# Substitutions in a Nanobody Against Lysozyme

Target, lysozyme from Pseudomonadota: MLPEKLLQLARRFEGLSLVPYICPAGVPTIGYGHTGRDVPAMGRIDRETAEAFLYIDMARAFVGAGKASPVLWTDEMKHAAIADFCFNLGVGRYRTSTLRRKGVDKGNWPRAAKELRRWVWGGGRRLPGLVRRREAEVALLLGNPAGGDSRSGGRQDG
Binder, the starting nanobody: QVQLQESGGGLVQAGGSLRLSCTASGRTFSRYSMGWFRQAPGKDREFVAAISSNGVTTDNAGSVKGRFTISRDNAKNTVYLQMNSLKPEDTAVYYCAAAYGRFYKSVEMWDYWGQGTQVTVSS

In silico complex, binder last:
Amino acid sequence: MLPEKLLQLARRFEGLSLVPYICPAGVPTIGYGHTGRDVPAMGRIDRETAEAFLYIDMARAFVGAGKASPVLWTDEMKHAAIADFCFNLGVGRYRTSTLRRKGVDKGNWPRAAKELRRWVWGGGRRLPGLVRRREAEVALLLGNPAGGDSRSGGRQDG
Amino acid sequence: QVQLQESGGGLVQAGGSLRLSCTASGRTFSRYSMGWFRQAPGKDREFVAAISSNGVTTDNAGSVKGRFTISRDNAKNTVYLQMNSLKPEDTAVYYCAAAYGRFYKSVEMWDYWGQGTQVTVSS
């Protein structure tokens, strides 16, 4: 079963369309960023169908992340953070990244958070939309430890 | 850094037309997808229309399909929203937005925003 936090994160950042549209890459798209041959040419889907597409898409990203980094199967929230990264930017980019090699595969979660925060550039510019999404992934990756709050936004962080 | 400035808002009678313009600063306008969002009083900001960086692909919200047309002129760093057959429910503050490369339906994925221009449709 997929973590609900992964589905919530994807809904937040993809947004919902119950009617088909063409994304900028020319690809038919519907629901929460769903693409593929099952996107209808016309008409609309209901909300249940959009959720089913989301679940299938996130399951693929979740499995892809876990295959690339088996350590993720031991921590559902960290796995979810990396799955959103893989859905947003591609599992291929994850596989070849220092995020994977120096952070996730080493169990070095502070380094993994630092590496995630680097994935915010397009056209030589730091993109606020990507910054917001990477920070949401970092919050999920680092989680709240038992008995305390570890979020940097809510506490003195040095 | 991209700065966006909307113009062309105002008061119009139902059934009328209005054309919004949004000019952008910066030499890289042609690399951004552009969009229009609107926010009616007491409601969340909602997607209206978007156009790809090269102008080939457009998308409109279902509620405005067939009535609103988005276009762009990369030589003038300007995006337009032609609004026809206006209805009172189109009354809102209209915002221009820019997103590098791919665009999303989620407001949170758009990188730069204008200050907004008021459109009021009277019956």
């Amino acid at each position: 079963m997929l973590p609900e936090k992964l589905l919530q994160l994807a809904r937040r950042f993809e947004g919902l369309s119950l009617v088909p549209y063409i994304c900028p890459a020319g690809v038919p798209t519907i629901g929460y960023g769903h693409t593929g041959r099952d996107v209808p040419a016309m008409g609309r889907i209901d909300r249940e169908t959009a959720e089913a597409f989301l679940y299938i898409d996130m399951a693929r990203a979740f499995v892809g992340a876990g295959k690339a980094s088996p350590v993720l199967w031991t921590d559902e929230m960290k796995h979810a953070a990396i799955a959103d990264f893989c859905f947003n930017l591609g599992v291929g980019r994850y596989r070849t990244s220092t995020l994977r090699r120096k952070g996730v595969d080493k169990g070095n979660w502070p380094r993994a958070a630092k590496e995630l925060r680097r994935w915010v550039w397009g056209g030589g510019r730091r993109l606020p939309g990507l910054v917001r999404r990477r920070e949401a992934e970092v919050a999920l990756l680092l989680g709240n430890p038992a008995g305390g709050d570890s979020r940097s936004g809510g506490r003195q962080d040095g | 850094q991209v700065q966006l400035q909307e113009s062309g808002g105002g008061l119009v009678q139902a059934g009328g037309s209005l054309r919004l313009s949004c000019t952008a600063s910066g030499r890289t306008f042609s690399r951004y997808s552009m969009g229009w969002f609107r926010q009616a009083p007491g409601k969340d900001r909602e997607f209206v229309a978007a156009i790809s960086s090269n102008g080939v692909t457009t998308d409109n919200a279902g509620s405005v399909k067939g009535r609103f047309t988005i276009s762009r002129d990369n030589a003038k760093n300007t995006v337009y929203l032609q609004m026809n057959s206006l209805k009172p429910e189109d009354t809102a503050v209209y915002y221009c937005a820019a997103a590098y490369g791919r665009f999303y339906k989620s407001v949170e994925m758009w990188d730069y925003w204008g200050q907004g221009t008021q459109v009021t449709v009277s019956s």
Both the complexes and the binding outcomes described here were computed from models; none was measured.

1. The first design carried M109Q, in CDR3 of the binder. It was far inferior to the template, the starting nanobody, by the score. In the template, the binder's Met109 sat against Phe13, Gly129 and Arg133 of the target. With Gln109 the model gave no placement reliable enough to read contacts from. Glutamine is similar in length to methionine but polar, so a likely reason is that it suited the contact with Phe13 less well. The template was unchanged.

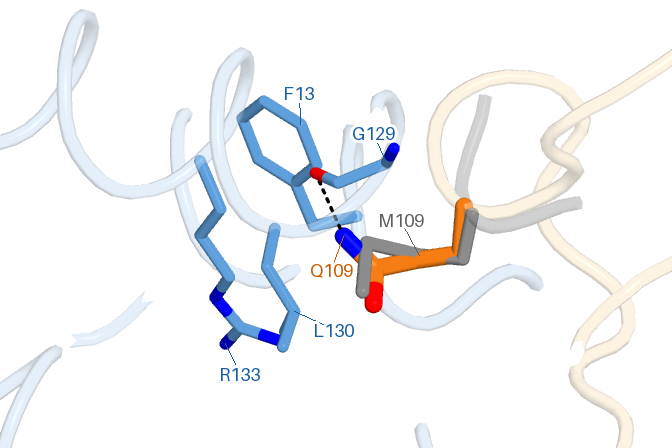
Close-up of M109Q, with the old side chain in gray, the new one in orange and target residues Phe13, Gly129, Leu130 and Arg133 in blue. Throughout, dashed lines are the polar contacts of just the one model drawn; some don't hold up in repeat predictions, and the text doesn't count them.

2. The second design carried D111E, also in CDR3. It was predicted to destabilize the complex severely. The binder's Asp111 had packed against the target's Leu127 and Pro128, and its side chain had hydrogen-bonded to the backbone of Gly129. No dependable pose emerged for Glu111. The charge was the same and the side chain only one carbon longer, which suggests that length mattered here. The starting nanobody remained the template.

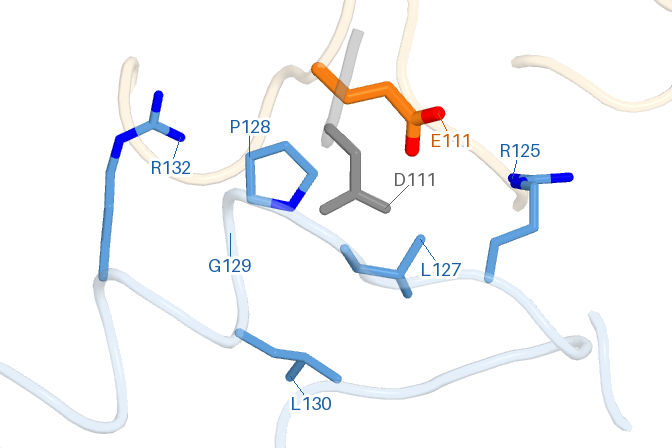
Close-up of D111E with target residues Arg125, Leu127, Pro128, Gly129, Leu130 and Arg132.

3. Next came Y112R, at the end of the same loop. The design was expected to be a much weaker binder, and the template stood. Tyr112 of the binder had rested on the target's Pro128, while Arg112 could not be placed with confidence. The target has two arginines nearby, Arg125 and Arg126, so an added positive charge was probably unwelcome, besides the loss of an aromatic ring next to proline.

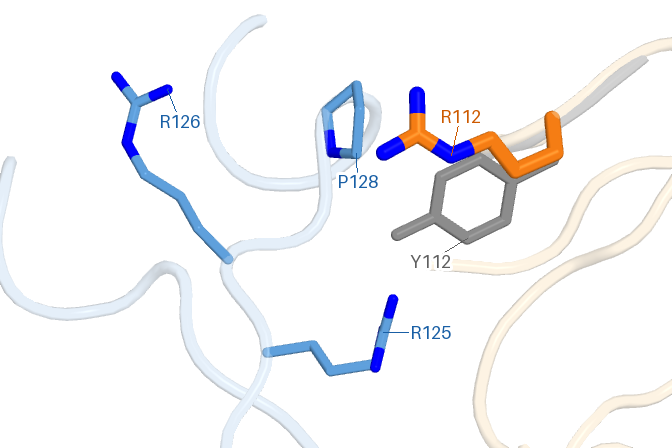
Close-up of Y112R with target residues Arg125, Arg126 and Pro128.

4. The fourth design carried Y100S, early in CDR3. By the score it was far inferior, so it was not carried forward. The binder's Tyr100 had covered Gly122, Gly123 and Leu127 of the target and hydrogen-bonded through its side chain to the backbone of Gly123. The model offered no trustworthy position for Ser100. Serine keeps a hydroxyl but has no ring, so the lost aromatic surface is the likelier cause.

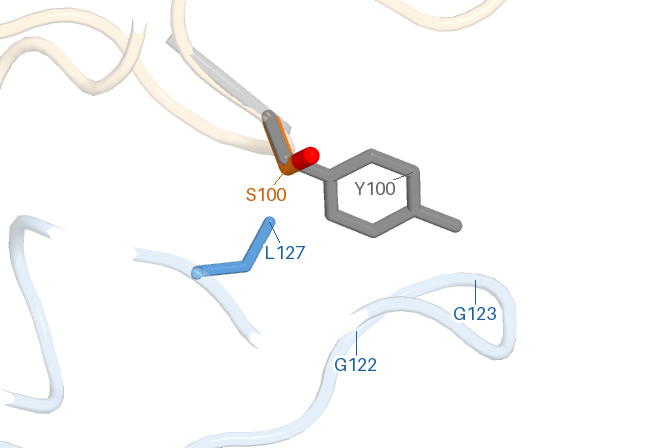
Close-up of Y100S, the variant laid onto the earlier design's pose, with target residues Gly122, Gly123 and Leu127.

5. The same position was then given a longer polar side chain, Y100Q. This design too was predicted to destabilize the complex by a large margin, and the template stayed in place. Tyr100 had made the contacts just described, with the target's two glycines and Leu127; for Gln100 the pose was again too uncertain to interpret. Glutamine can hydrogen-bond and has more reach than serine, yet it also lacks a ring, which fits the same inference.

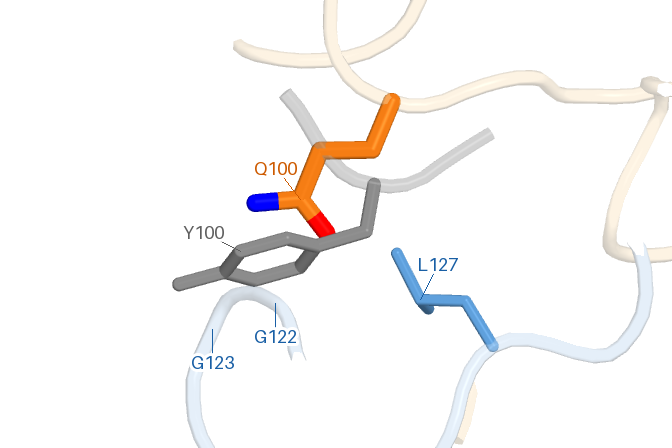
Close-up of Y100Q with target residues Gly122, Gly123 and Leu127.

6. The sixth design carried Y104H, in the middle of CDR3. It was expected to be a far weaker binder, leaving the template as it was. The binder's Tyr104 had packed against Glu14 of the target and hydrogen-bonded to Asn88. His104 had no pose that could be relied on. Histidine is aromatic and polar but smaller than tyrosine and without its hydroxyl, so ring character alone was apparently not enough.

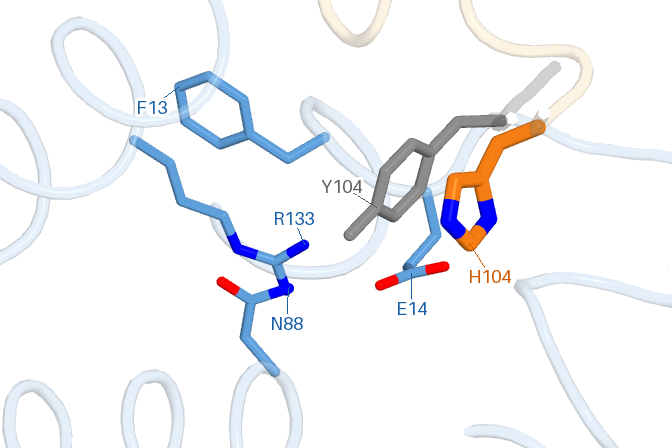
Close-up of Y104H, the variant laid onto the earlier design's pose, with target residues Phe13, Glu14, Asn88 and Arg133.

7. The seventh design carried D59V, in CDR2. It was superior by the score and became the new template. The binder's Asp59 had lain against the target's Tyr21, and Val59 did the same. Elsewhere, the binder's Ser106 gained packing against Glu14. A probable reason for the gain is that valine, being uncharged and apolar, is a better neighbor for an aromatic ring than aspartate, whose charge had no partner in the modelled contacts.

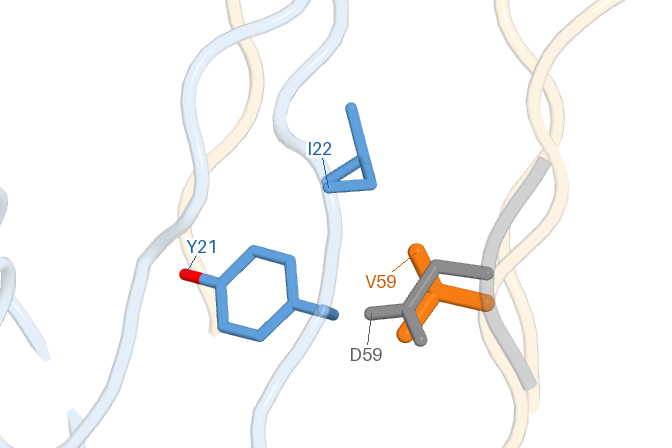
Close-up of D59V with target residues Tyr21 and Ile22.

8. With Val59 in place, the next design carried E108D, in CDR3. It was predicted to destabilize the complex greatly, and the template was kept. Yet Asp108 showed the same contacts as Glu108: packing on the target's Arg12 and Phe13, a salt bridge with Arg12, and a hydrogen bond from the binder's backbone to Arg132. The contacts therefore do not explain the result. Aspartate is one carbon shorter, and any strain this caused is not visible in them.

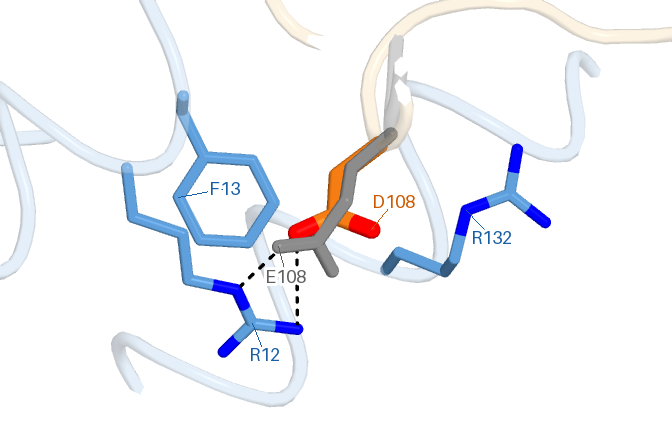
Close-up of E108D with target residues Arg12, Phe13 and Arg132.

9. The ninth design carried S33M, in CDR1. It was expected to be a stronger binder than the template and replaced it. Residue 33 itself made only marginal contact with the target's Pro24, before and after. The changes lay nearby: the binder's Val59 now also packed on Cys23 and Pro24, and Thr57 moved from Ile22 to Pro24, while Lys105 lost its packing on Gly15. Methionine is larger and more apolar than serine and may have favored this arrangement indirectly, but the contacts do not settle it.

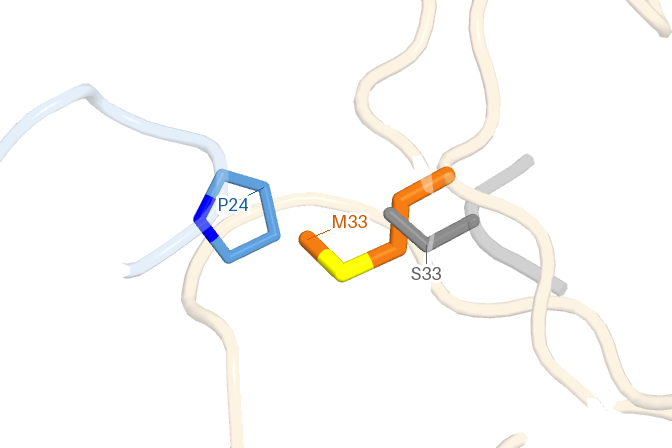
Close-up of S33M with target residue Pro24.

10. Y104I returned to the middle of CDR3. By the score the design was far inferior, and the template held. Tyr104 had packed on the target's Glu14 and hydrogen-bonded to Asn88; Ile104 kept no lasting contact with the target. The binder's Lys105 also lost its backbone-to-backbone hydrogen bond with Glu14. New contacts from Met33 to Pro24 and from Tyr100 to the backbone of Gly123 did not make up for this. Isoleucine is smaller than tyrosine and cannot hydrogen-bond through its side chain, a plausible reason for the loss.

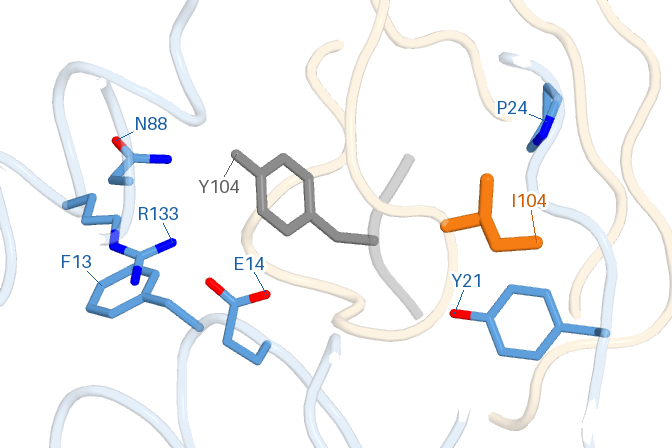
Close-up of Y104I with target residues Phe13, Glu14, Tyr21, Pro24, Asn88 and Arg133.

11. The next design carried R102Y, in CDR3. It was predicted to be much less stable in complex, so the template did not change. The binder's Arg102 had formed a salt bridge with the target's Glu14 and a side-chain hydrogen bond to the backbone of Asn88. Tyr102 held on to neither, though Met33 gained packing on Pro24. Tyrosine is neutral and cannot answer the charge of Glu14, which probably accounts for much of the drop.

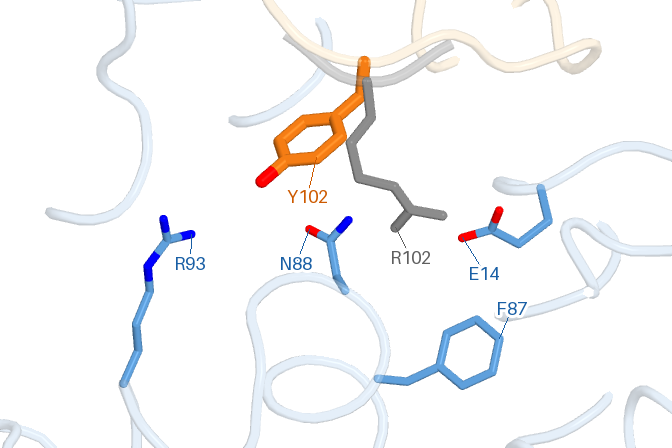
Close-up of R102Y with target residues Glu14, Phe87, Asn88 and Arg93.

12. V59F tested a larger apolar side chain in CDR2. The design was expected to bind far more weakly, and Val59 was retained. Valine had touched Tyr21, Cys23 and Pro24 of the target; Phe59 kept only Tyr21. The binder's Phe103 lost Cys23 and Pro24, and Thr57 lost Pro24, against small gains by Met33 on Pro24 and Lys105 on Gly15. Phenylalanine is apolar too, so its bulk is the likelier problem.

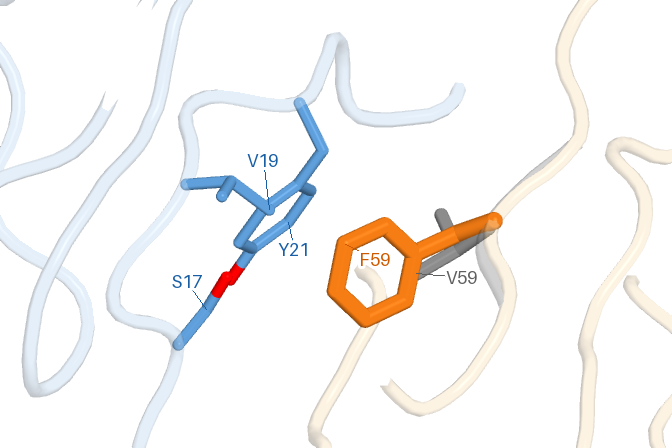
Close-up of V59F, the old binder laid onto the new pose, with target residues Ser17, Val19 and Tyr21.

13. The thirteenth design carried S106G, in CDR3. It scored about the same as the template, which was kept. The binder's Ser106 had hydrogen-bonded through its side chain to the backbone of Arg12 and packed on Phe13 and Glu14 of the target. Gly106, with no side chain, instead formed a backbone-to-backbone hydrogen bond with Glu14, and Lys105 regained packing on Gly15. These gains may have offset what was lost.

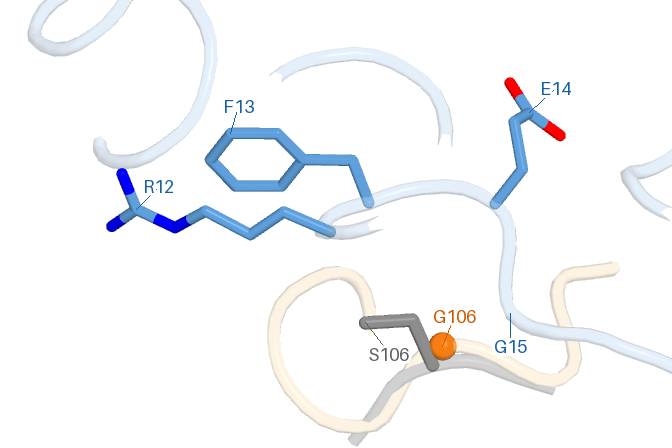
Close-up of S106G with target residues Arg12, Phe13, Glu14 and Gly15.

14. Y104V placed a small apolar residue in the middle of CDR3. It was predicted to destabilize the complex strongly and was not adopted. Val104 still packed on the target's Glu14, as Tyr104 had, but the hydrogen bond to Asn88 was gone. In addition, the binder's Arg102 now lay close to Arg133 of the target, a pairing of like charges. As with histidine and isoleucine, the replacement was smaller than tyrosine and had no hydroxyl.

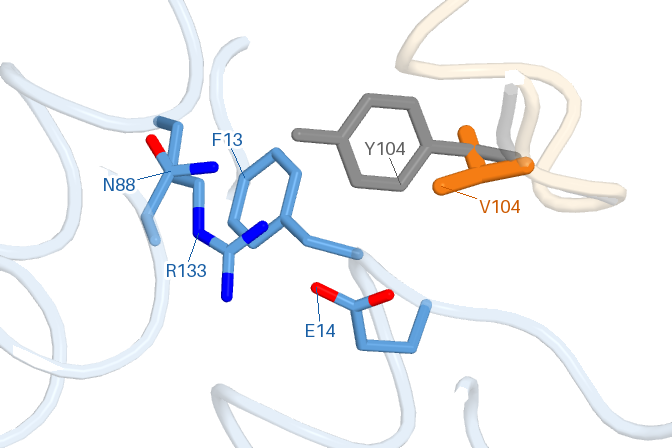
Close-up of Y104V with target residues Phe13, Glu14, Asn88 and Arg133.

15. D111E was tried again, now on the template with Met33 and Val59. It was once more far inferior by the score, and Asp111 stayed. This time the contacts could be read. Glu111 formed a salt bridge with the target's Arg125 and kept Pro128, but lost Leu127 and the hydrogen bond to the backbone of Gly129. Nearby, Met109 lost Arg133, the backbone of Trp110 lost its hydrogen bond to Arg132, and Val59 lost Pro24. The longer side chain seemingly gained one charge pair at the expense of a better-fitting set of contacts.

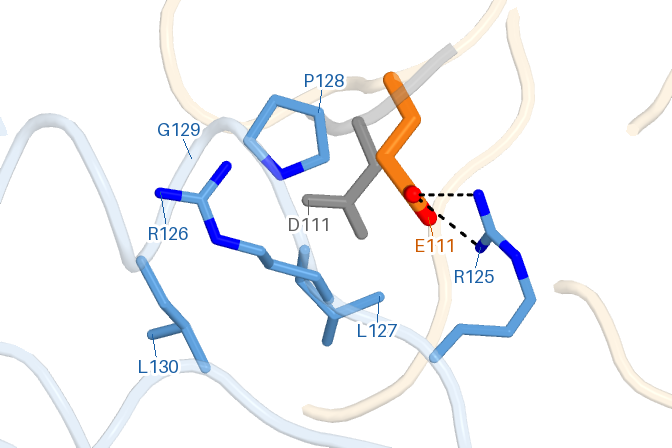
Close-up of D111E on the later template with target residues Arg125, Arg126, Leu127, Pro128, Gly129 and Leu130.

16. The next design carried T57Y, in CDR2. It was expected to be a weaker binder, by a plain rather than a large margin, and the template remained. The binder's Thr57 had packed on Pro24 of the target, whereas Tyr57 reached Ile22 and Gly26. Lys105 gained Gly15, but Val59 lost both Cys23 and Pro24. The bulk of tyrosine probably disturbed its smaller neighbor.

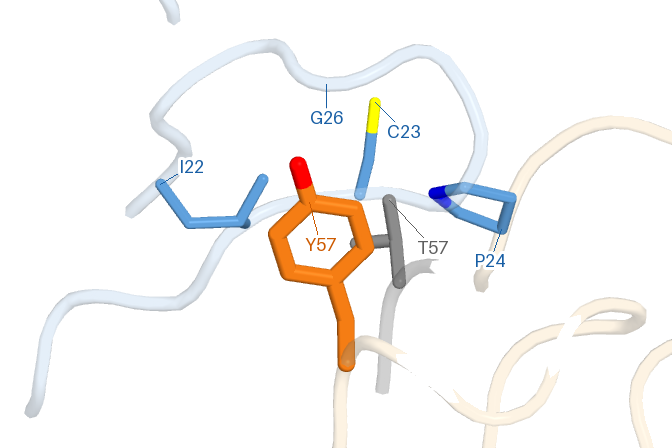
Close-up of T57Y with target residues Ile22, Cys23, Pro24 and Gly26.

17. D111Y replaced the same CDR3 aspartate with a large aromatic residue. The design was predicted to be far less stable in complex, and the template was left as it was. Asp111 had packed on the target's Leu127 and Pro128 and hydrogen-bonded to the backbone of Gly129; Tyr111 had no pose firm enough to interpret. Like glutamate, tyrosine is larger than aspartate, consistent with a position that tolerates little extra size.

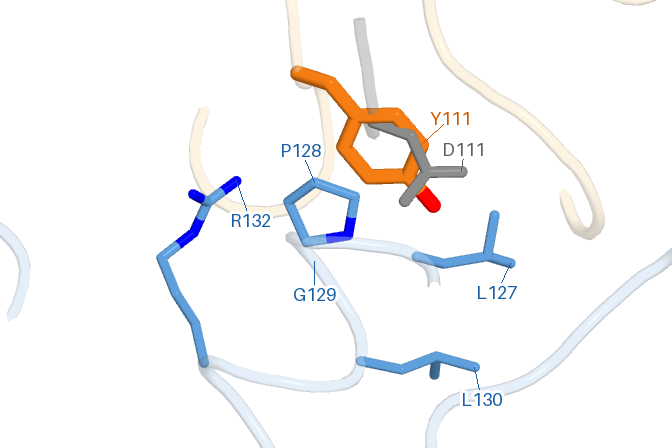
Close-up of D111Y with target residues Leu127, Pro128, Gly129, Leu130 and Arg132.

The best design overall was the ninth, which combined D59V and S33M and was far superior to the starting nanobody by the score.

Binder, the best design: QVQLQESGGGLVQAGGSLRLSCTASGRTFSRYMMGWFRQAPGKDREFVAAISSNGVTTVNAGSVKGRFTISRDNAKNTVYLQMNSLKPEDTAVYYCAAAYGRFYKSVEMWDYWGQGTQVTVSS

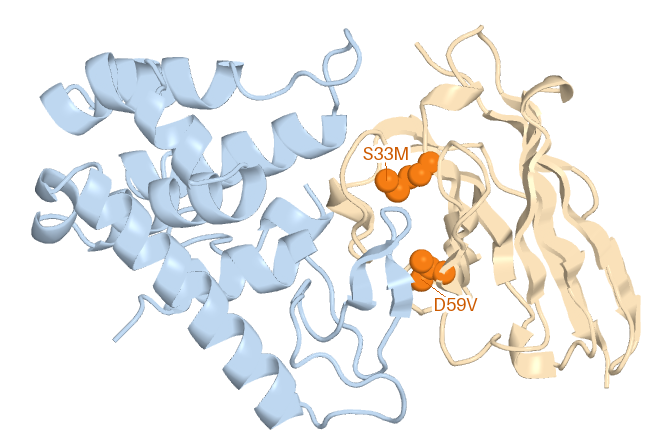
The whole final complex, with the target in pale blue, the binder in pale orange and the side chains that differ from the start as orange spheres.

What this target wants from a binder, as far as the predictions show, is a CDR3 that carries most of the interface, supported by CDR2. They favor tyrosine at 100, against the target's Gly122, Gly123 and Leu127, and at 104, by Glu14 and Asn88, where smaller residues all fared far worse. They favor arginine at 102 to pair with Glu14, and glutamate at 108 to pair with Arg12, although the contacts do not show why aspartate failed there. Aspartate suits 111, and longer side chains are best avoided, even one that keeps the charge. On single tests only, methionine is preferred to glutamine at 109, and tyrosine to arginine at 112, near the target's own arginines. Position 106 accepts serine or glycine about equally.

In CDR2, the patch formed by Tyr21, Cys23 and Pro24 favors a compact apolar residue at 59: valine surpassed both charged aspartate and bulky phenylalanine. Threonine at 57 is preferred to tyrosine. Methionine at 33 also helped, though how it did so remains uncertain.